# Tuning a nanobody against a bacterial DUF465 protein

The starting design is a nanobody that rests against a largely helical face of a bacterial DUF465 domain-containing protein. Every structure and binding effect described here is computed, not measured.

Target sequence: MEKRDLEMIQKYISTDAELKRHMDEHEEYERRLQEFNRRIYLTPDEEIERKRLQKLKLAGRDRIESILAKYRSQEPRGKV

Starting nanobody: QVQLQESGGGLVQPGGSLRLSCAASGFTFKFYVMSWVRQAPGEGREWVSGISLSGSKTDYADSVKGRFTIARDNVKNTLYLLMDSLKSDDTAVYYCAKNRSWNVRSRNLPGVSWGQGTQVTVSS

Modelled complex:
Amino acid sequence: MEKRDLEMIQKYISTDAELKRHMDEHEEYERRLQEFNRRIYLTPDEEIERKRLQKLKLAGRDRIESILAKYRSQEPRGKV
Amino acid sequence: QVQLQESGGGLVQPGGSLRLSCAASGFTFKFYVMSWVRQAPGEGREWVSGISLSGSKTDYADSVKGRFTIARDNVKNTLYLLMDSLKSDDTAVYYCAKNRSWNVRSRNLPGVSWGQGTQVTVSS
């Protein structure tokens, strides 16, 4: 993800509720994954939940990139 | 696991310079506003500086404006604080912080993650 994409996140996150939702969900998935990753052992149910969260995080990131692609098509790309 | 590891502190004379680094891992570094926070002995933590996701926007506490520069490298997942014209009042443990807010100027600290800190001592 390039500098322009990060600037678009920062620019639109206060006005695009879907972008904000997926960015907030990404942080929550990372926080919950941290809790699992601190532990030496996980129960089988906890392993299943960790894998589920990893998949949700990836899907959420794909959605974020899709939203940014829409904004990219609407904004002229400056040379820097 | 979120890991933030500060380094580059040390003893320096007034007027001197230091470059602090913070190595980040365990999270998607480029998706977070990052900041530097310091704590002098016997005092609460003081927000020093913040930087946007891309690095294009920065903000500073009035006490360090013009002397300190925050920067980030999203390829190396590293946050920097370049400190010039150091004064005895800058003596503190300096912490790298992962913010939960996307506002560079967020001075509230609840829910942030911090490293273990690096000591900066400015004395003649």
């Amino acid at each position: 993800m390039e500098k322009r994409d990060l600037e678009m996140i920062q620019k639109y996150i206060s006005t695009d509720a879907e972008l904000k939702r997926h960015m907030d969900e990404h942080e929550e998935y990372e926080r919950r994954l941290q809790e699992f990753n601190r532990r030496i052992y996980l129960t089988p149910d906890e392993e299943i939940e960790r894998k589920r969260l990893q998949k949700l995080k990836l899907a959420g990131r794909d959605r974020i990139e899709s939203i940014l692609a829409k904004y990219r098509s609407q904004e002229p790309r400056g040379k820097v | 696991q979120v890991q933030l590891q500060e380094s580059g502190g040390g003893l320096v004379q007034p007027g001197g310079s230091l470059r602090l680094s913070c190595a980040a891992s365990g999270f998607t570094f480029k998706f977070y506003v990052m900041s530097w926070v310091r704590q002098a002995p016997g005092e609460g933590r003081e927000w020093v500086s913040g930087i946007s996701l891309s690095g294009s926007k920065t903000d500073y506490a009035d006490s360090v404006k013009g002397r300190f520069t925050i920067a980030r490298d999203n390829v190396k997942n590293t946050l920097y604080l370049l400190m010039d014209s150091l004064k005895s009042d800058d003596t503190a443990v300096y912490y790298c912080a992962k913010n939960r807010s996307w506002n560079v100027r967020s001075r509230n600290l609840p829910g942030v993650s911090w490293g273990q800190g690096t000591q900066v001592t400015v004395s003649s």

Numbering is sequential along each chain. In the binder's CDR1 loop, T28 and Y32 hydrogen-bond to target E30, while F31 lies against target M1, L6, I9, M23 and H26. In CDR2, L53 touches target I9. In CDR3, R100 forms a salt bridge with target E27, and W102 covers target I13 and M23.

Each variant is built from and compared with the best design so far, called the reference. All substitutions are in the binder.

## F to S at position 27, S to T at 52, L to F at 53

F27 and S52 graze target E30 and Q10, respectively, and L53's backbone hydrogen-bonds to Q10. Our model estimates that these substitutions greatly diminish binding. No reliable pose emerges, though phenylalanine may be too bulky beside target I9.

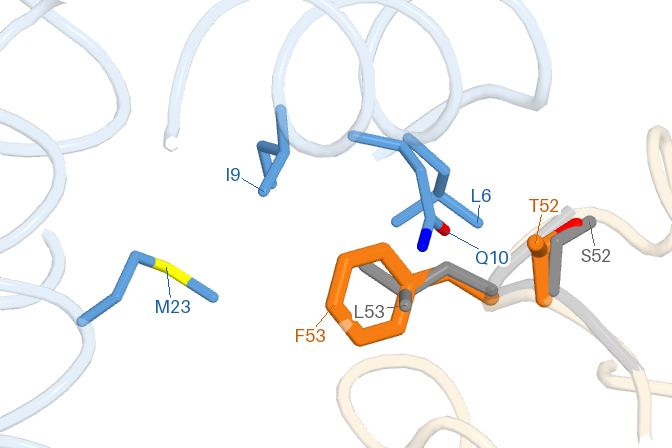
Substitutions at 52 and 53 overlaid on the reference pose, with old side chains gray, new ones orange, and target L6, I9, Q10 and M23 blue. The close-ups each come from a single predicted structure, whose polar contacts are dashed; the description keeps to bonds found in a majority of the models.

## K to D at position 30, S to T at 52, W to Y at 102

K30 touches target L6 near positively charged R61, S52 skims target Q10, and W102 covers target I13 and M23. The predicted verdict is a gain, and this variant becomes the reference.

D30 and Y102 keep their predecessors' packing, and T52 settles against target Q10, although L53 loses its hydrogen bond there. Relieving repulsion from target R61 plausibly helps, but no substitution is tested alone.

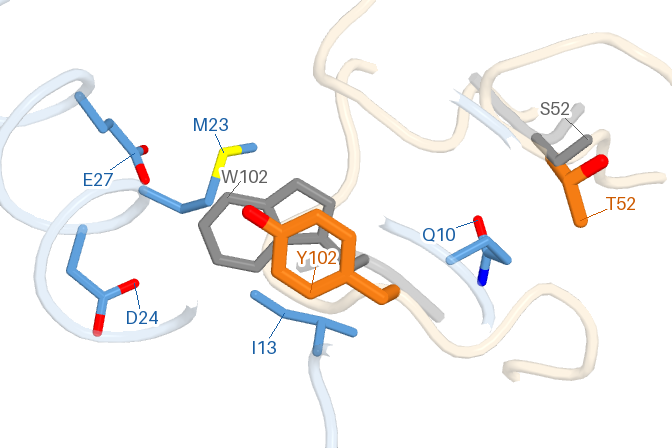
Substitutions at 52 and 102, with target Q10, I13 and M23.

## V to P at position 33, S to T at 54, Y to P at 102

V33 brushes target Q10, S54 hydrogen-bonds to target E7, and Y102's backbone bonds to Q10. Placed in the reference, these substitutions shift predicted binding sharply for the worse. The pose is uncertain. Proline restricts the backbone and lacks an amide hydrogen, so it may disrupt either loop.

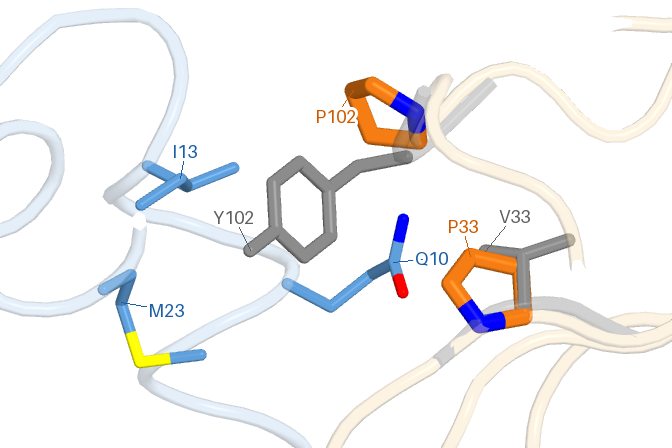
Prolines at 33 and 102 overlaid on the reference pose, with target Q10, I13 and M23.

## T to S at position 28, K to Y at 57, V to F at 104

T28 hydrogen-bonds to target E30, while binder K57 and V104 make no lasting contact. The substitutions greatly reduce predicted affinity. With no dependable pose, contacts cannot explain why.

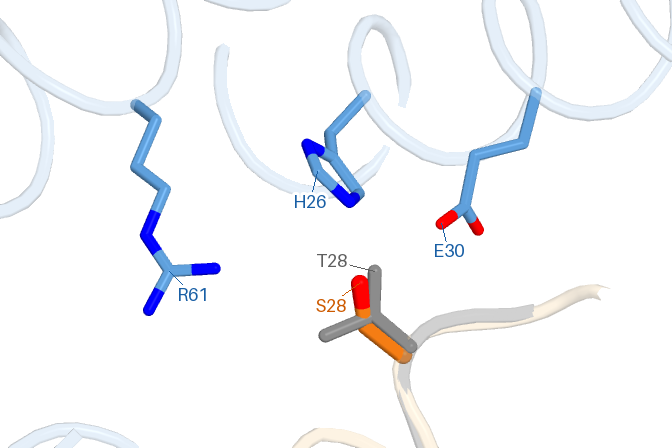
Serine at 28 overlaid on the reference pose, with target H26, E30 and R61.

## F to M at position 27, T to S at 52, Y to W at 102

F27 grazes target E30, T52 meets target Q10, and Y102 covers target I13 and M23. According to the prediction, this variant binds better than the reference, which it replaces.

W102 additionally reaches target D24, suggesting that its larger ring fills the site more fully. Elsewhere, D30 hydrogen-bonds to the backbone of target M1. L53 regains its bond to target Q10 and picks up target L6 as F31 releases it.

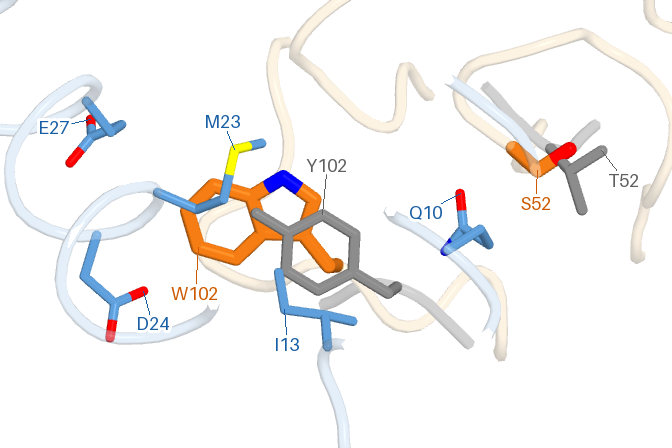
Substitutions at 52 and 102, with target Q10, I13, M23 and D24.

## M to H at position 27, L to Y at 53, W to T at 102

M27 skims target E30, L53 touches target L6 and I9, and W102 spans target I13, M23 and D24. Our model estimates far weaker binding and cannot place the nanobody reliably. Threonine probably covers too little surface, and tyrosine may crowd the leucine's site.

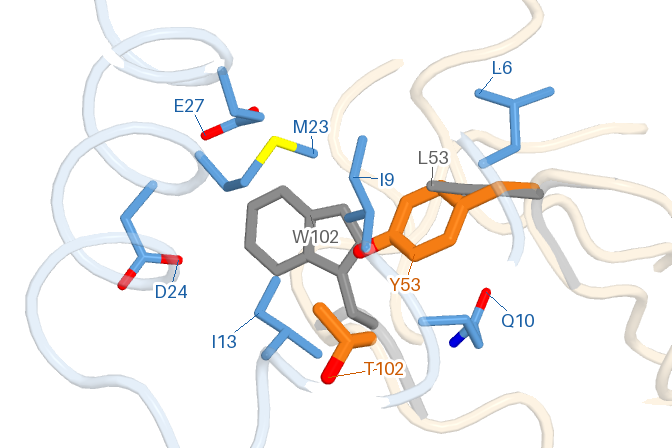
Substitutions at 53 and 102 overlaid on the reference pose, with target L6, I9, I13 and M23.

## M to F at position 27, W to F at 102

M27 has only a glancing contact, whereas W102 stretches from target I13 to D24. The computed verdict is a large loss. The pose shifts, and F102 keeps target Q10 and I13 but loses M23 and D24. Since F27 still grazes target E30, the smaller ring at 102 is the likelier cause.

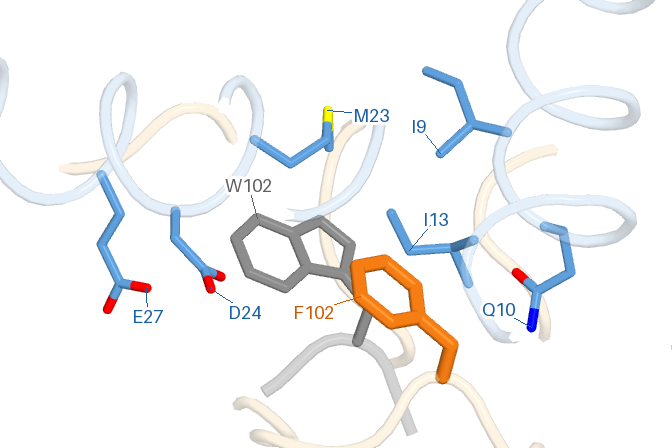
Phenylalanine at 102, with target Q10, I13, M23 and D24.

## F to Q at position 31, S to N at 52, W to T at 102

F31 sits among target M1, M23, H26 and R61, S52 meets target Q10, and W102 shares M23. In the reference, these substitutions shift modelled binding very unfavorably. No convincing pose results, plausibly because two aromatic anchors become smaller and polar at once.

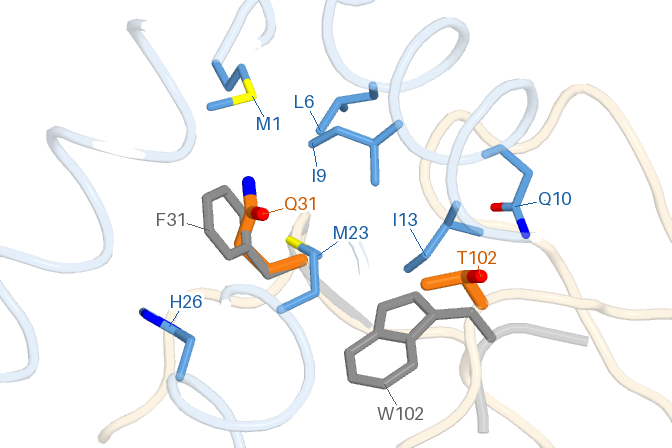
Substitutions at 31 and 102 overlaid on the reference pose, with target M1, I13, M23 and H26.

## D to G at position 30, Y to V at 32, S to T at 52

D30 bonds to target M1, Y32 contacts target E27 and E30, and S52 meets target Q10. The substitutions reduce predicted affinity. T52 keeps its contact, but G30 loses the hydrogen bond and V32 has no steady partner. Those lost polar interactions likely outweigh some added packing by T28 and F31.

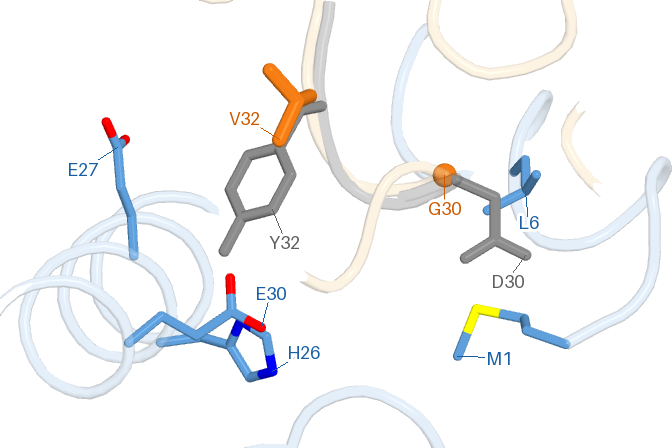
Substitutions at 30 and 32, with target M1, L6, E27 and E30.

## T to H at position 28, F to Y at 31

T28 hydrogen-bonds to target H26 and E30, and F31 also leans on H26. The variant is predicted to bind far worse than the reference. Its placement is doubtful, but two larger side chains may overcrowd this patch.

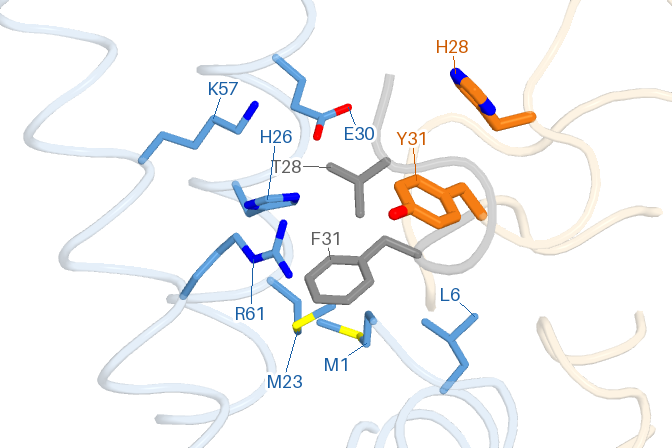
Substitutions at 28 and 31, with target M23, H26, E30 and R61.

## M to F at position 27, F to L at 31, L to G at 53

M27 brushes target E30, while F31 and L53 together cover target M1, L6, I9 and M23. Our model estimates greatly diminished binding, with no trustworthy pose. Shrinking the side chains at 31 and 53 probably sacrifices hydrophobic packing.

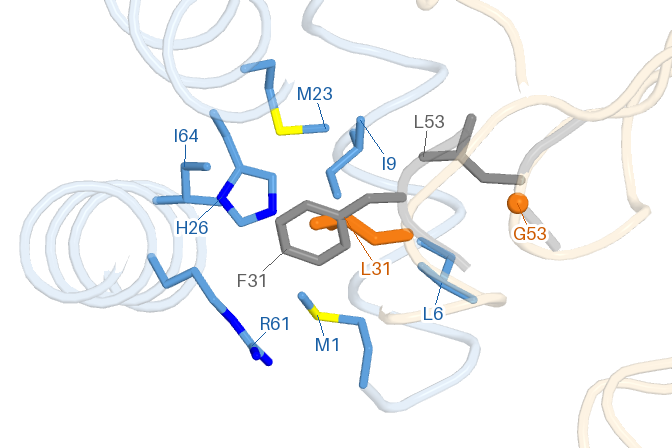
Substitutions at 31 and 53, with target M1, L6, I9 and M23.

## M to E at position 27, F to Y at 31

M27 lies near target E30, and F31 nestles against target M23 and H26. The predicted verdict is a large loss, with the pose unresolved. Glutamate may repel target E30, and tyrosine's hydroxyl may be costly to bury.

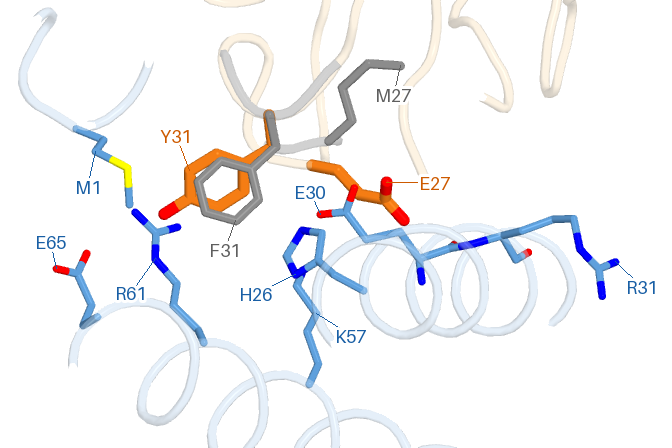
Substitutions at 27 and 31 overlaid on the reference pose, with target H26, E30 and R61.

## M to F at position 27, T to S at 28, W to Y at 102

M27 grazes target E30, T28 bonds to target H26 and E30, and W102 extends to target D24. Placed in the reference, the substitutions move predicted binding steeply downward.

S28 keeps target E30 but loses H26, Y102 falls short of target D24, and L53 leaves target L6. These losses may add up. Y102 also appears in an earlier improvement, so its effect must be read alongside its companions.

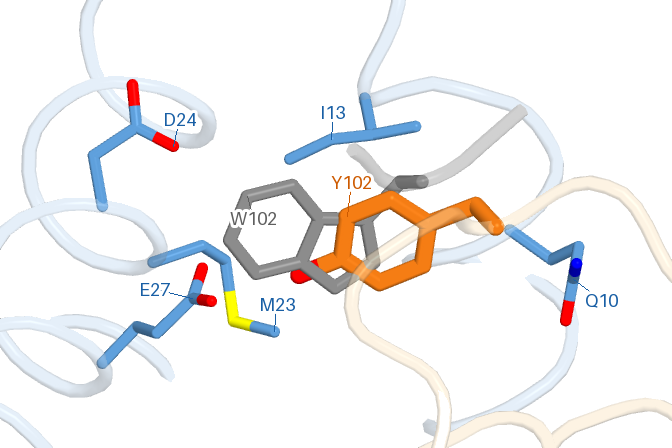
Tyrosine at 102, with target Q10, I13, M23 and D24.

## F to R at position 31, Y to F at 32, K to H at 98

F31 touches target R61, Y32 hydrogen-bonds to target E30, and K98 in CDR3 forms a salt bridge with target E27. The substitutions sharply reduce expected affinity and leave no clear pose. Arginine may repel target R61, while the other changes probably weaken pairing with the glutamates.

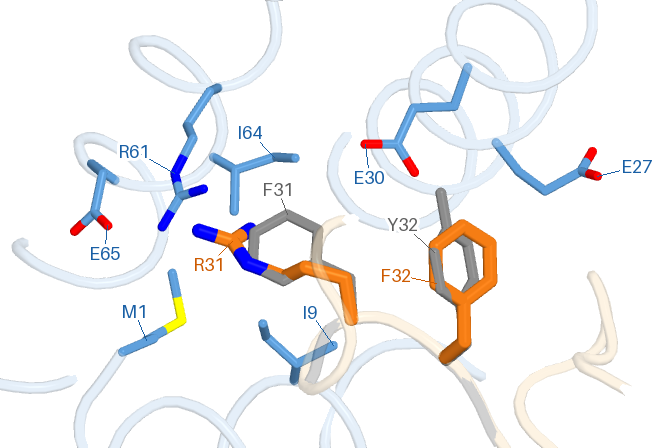
Substitutions at 31 and 32 overlaid on the reference pose, with target E27, E30 and R61.

## D to L at position 30, Y to V at 32, L to F at 53

D30 and Y32 hydrogen-bond to target M1 and E30, respectively, and L53 touches target L6 and I9. According to the prediction, this variant binds far worse than the reference. Its contacts are uncertain, but neither leucine nor valine can supply a side-chain hydrogen bond, which may contribute.

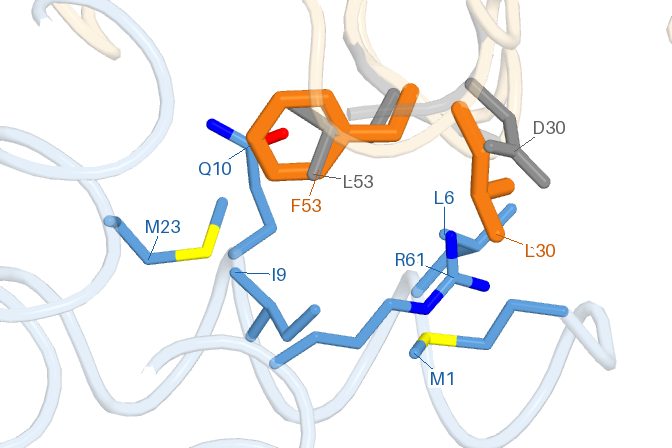
Substitutions at 30 and 53 overlaid on the reference pose, with target M1, L6 and I9.

## Y to K at position 32, P to N at 110

Y32 rests on target E27 and hydrogen-bonds to E30, while P110 in CDR3 has no stable target contact. Our model estimates that the pair boosts binding, making this the reference.

K32 forms salt bridges with both glutamates, and framework V2 gains contact with target Q34. N110 remains unengaged, so charge pairing is the likelier explanation, although an effect on loop shape is possible.

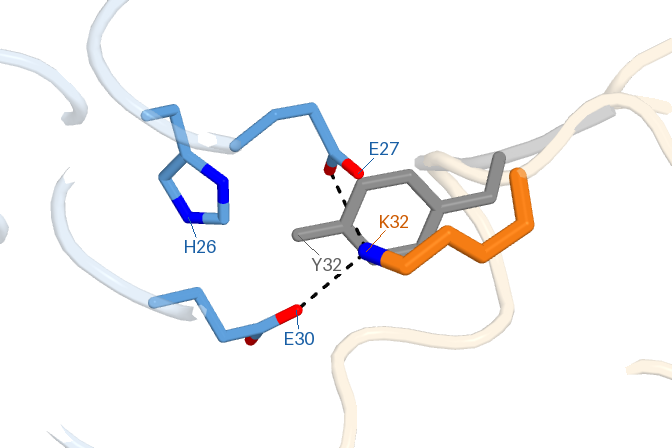
Lysine at 32, with target H26, E27 and E30.

## What this target wants from a binder

The last reference is the best overall and is predicted to bind far better than the start. It carries F to M at position 27, K to D at 30, Y to K at 32 and P to N at 110.

Final nanobody: QVQLQESGGGLVQPGGSLRLSCAASGMTFDFKVMSWVRQAPGEGREWVSGISLSGSKTDYADSVKGRFTIARDNVKNTLYLLMDSLKSDDTAVYYCAKNRSWNVRSRNLNGVSWGQGTQVTVSS

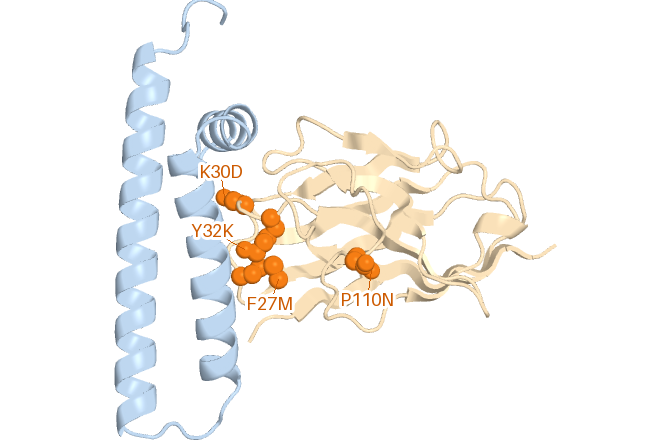
The final complex, with the target pale blue, the binder pale orange and side chains that differ from the start as orange spheres.

Because substitutions come in groups, preferences at single positions are inferences. The predictions favor F31, L53 and W102 over the target's hydrophobic M1, L6, I9, I13 and M23, with the backbones at 53 and 102 bonding to target Q10. Around that core they favor complementary polar groups: T28 bonding to target E30, an acidic D30 near target M1, and positive K32 and K98 facing the acidic patch of target E27 and E30.

They disfavor variants that replace F31 or L53, put phenylalanine or a small residue at 102, introduce proline into the contact loops, strip the polar groups from 30 and 32, or bring like charges together.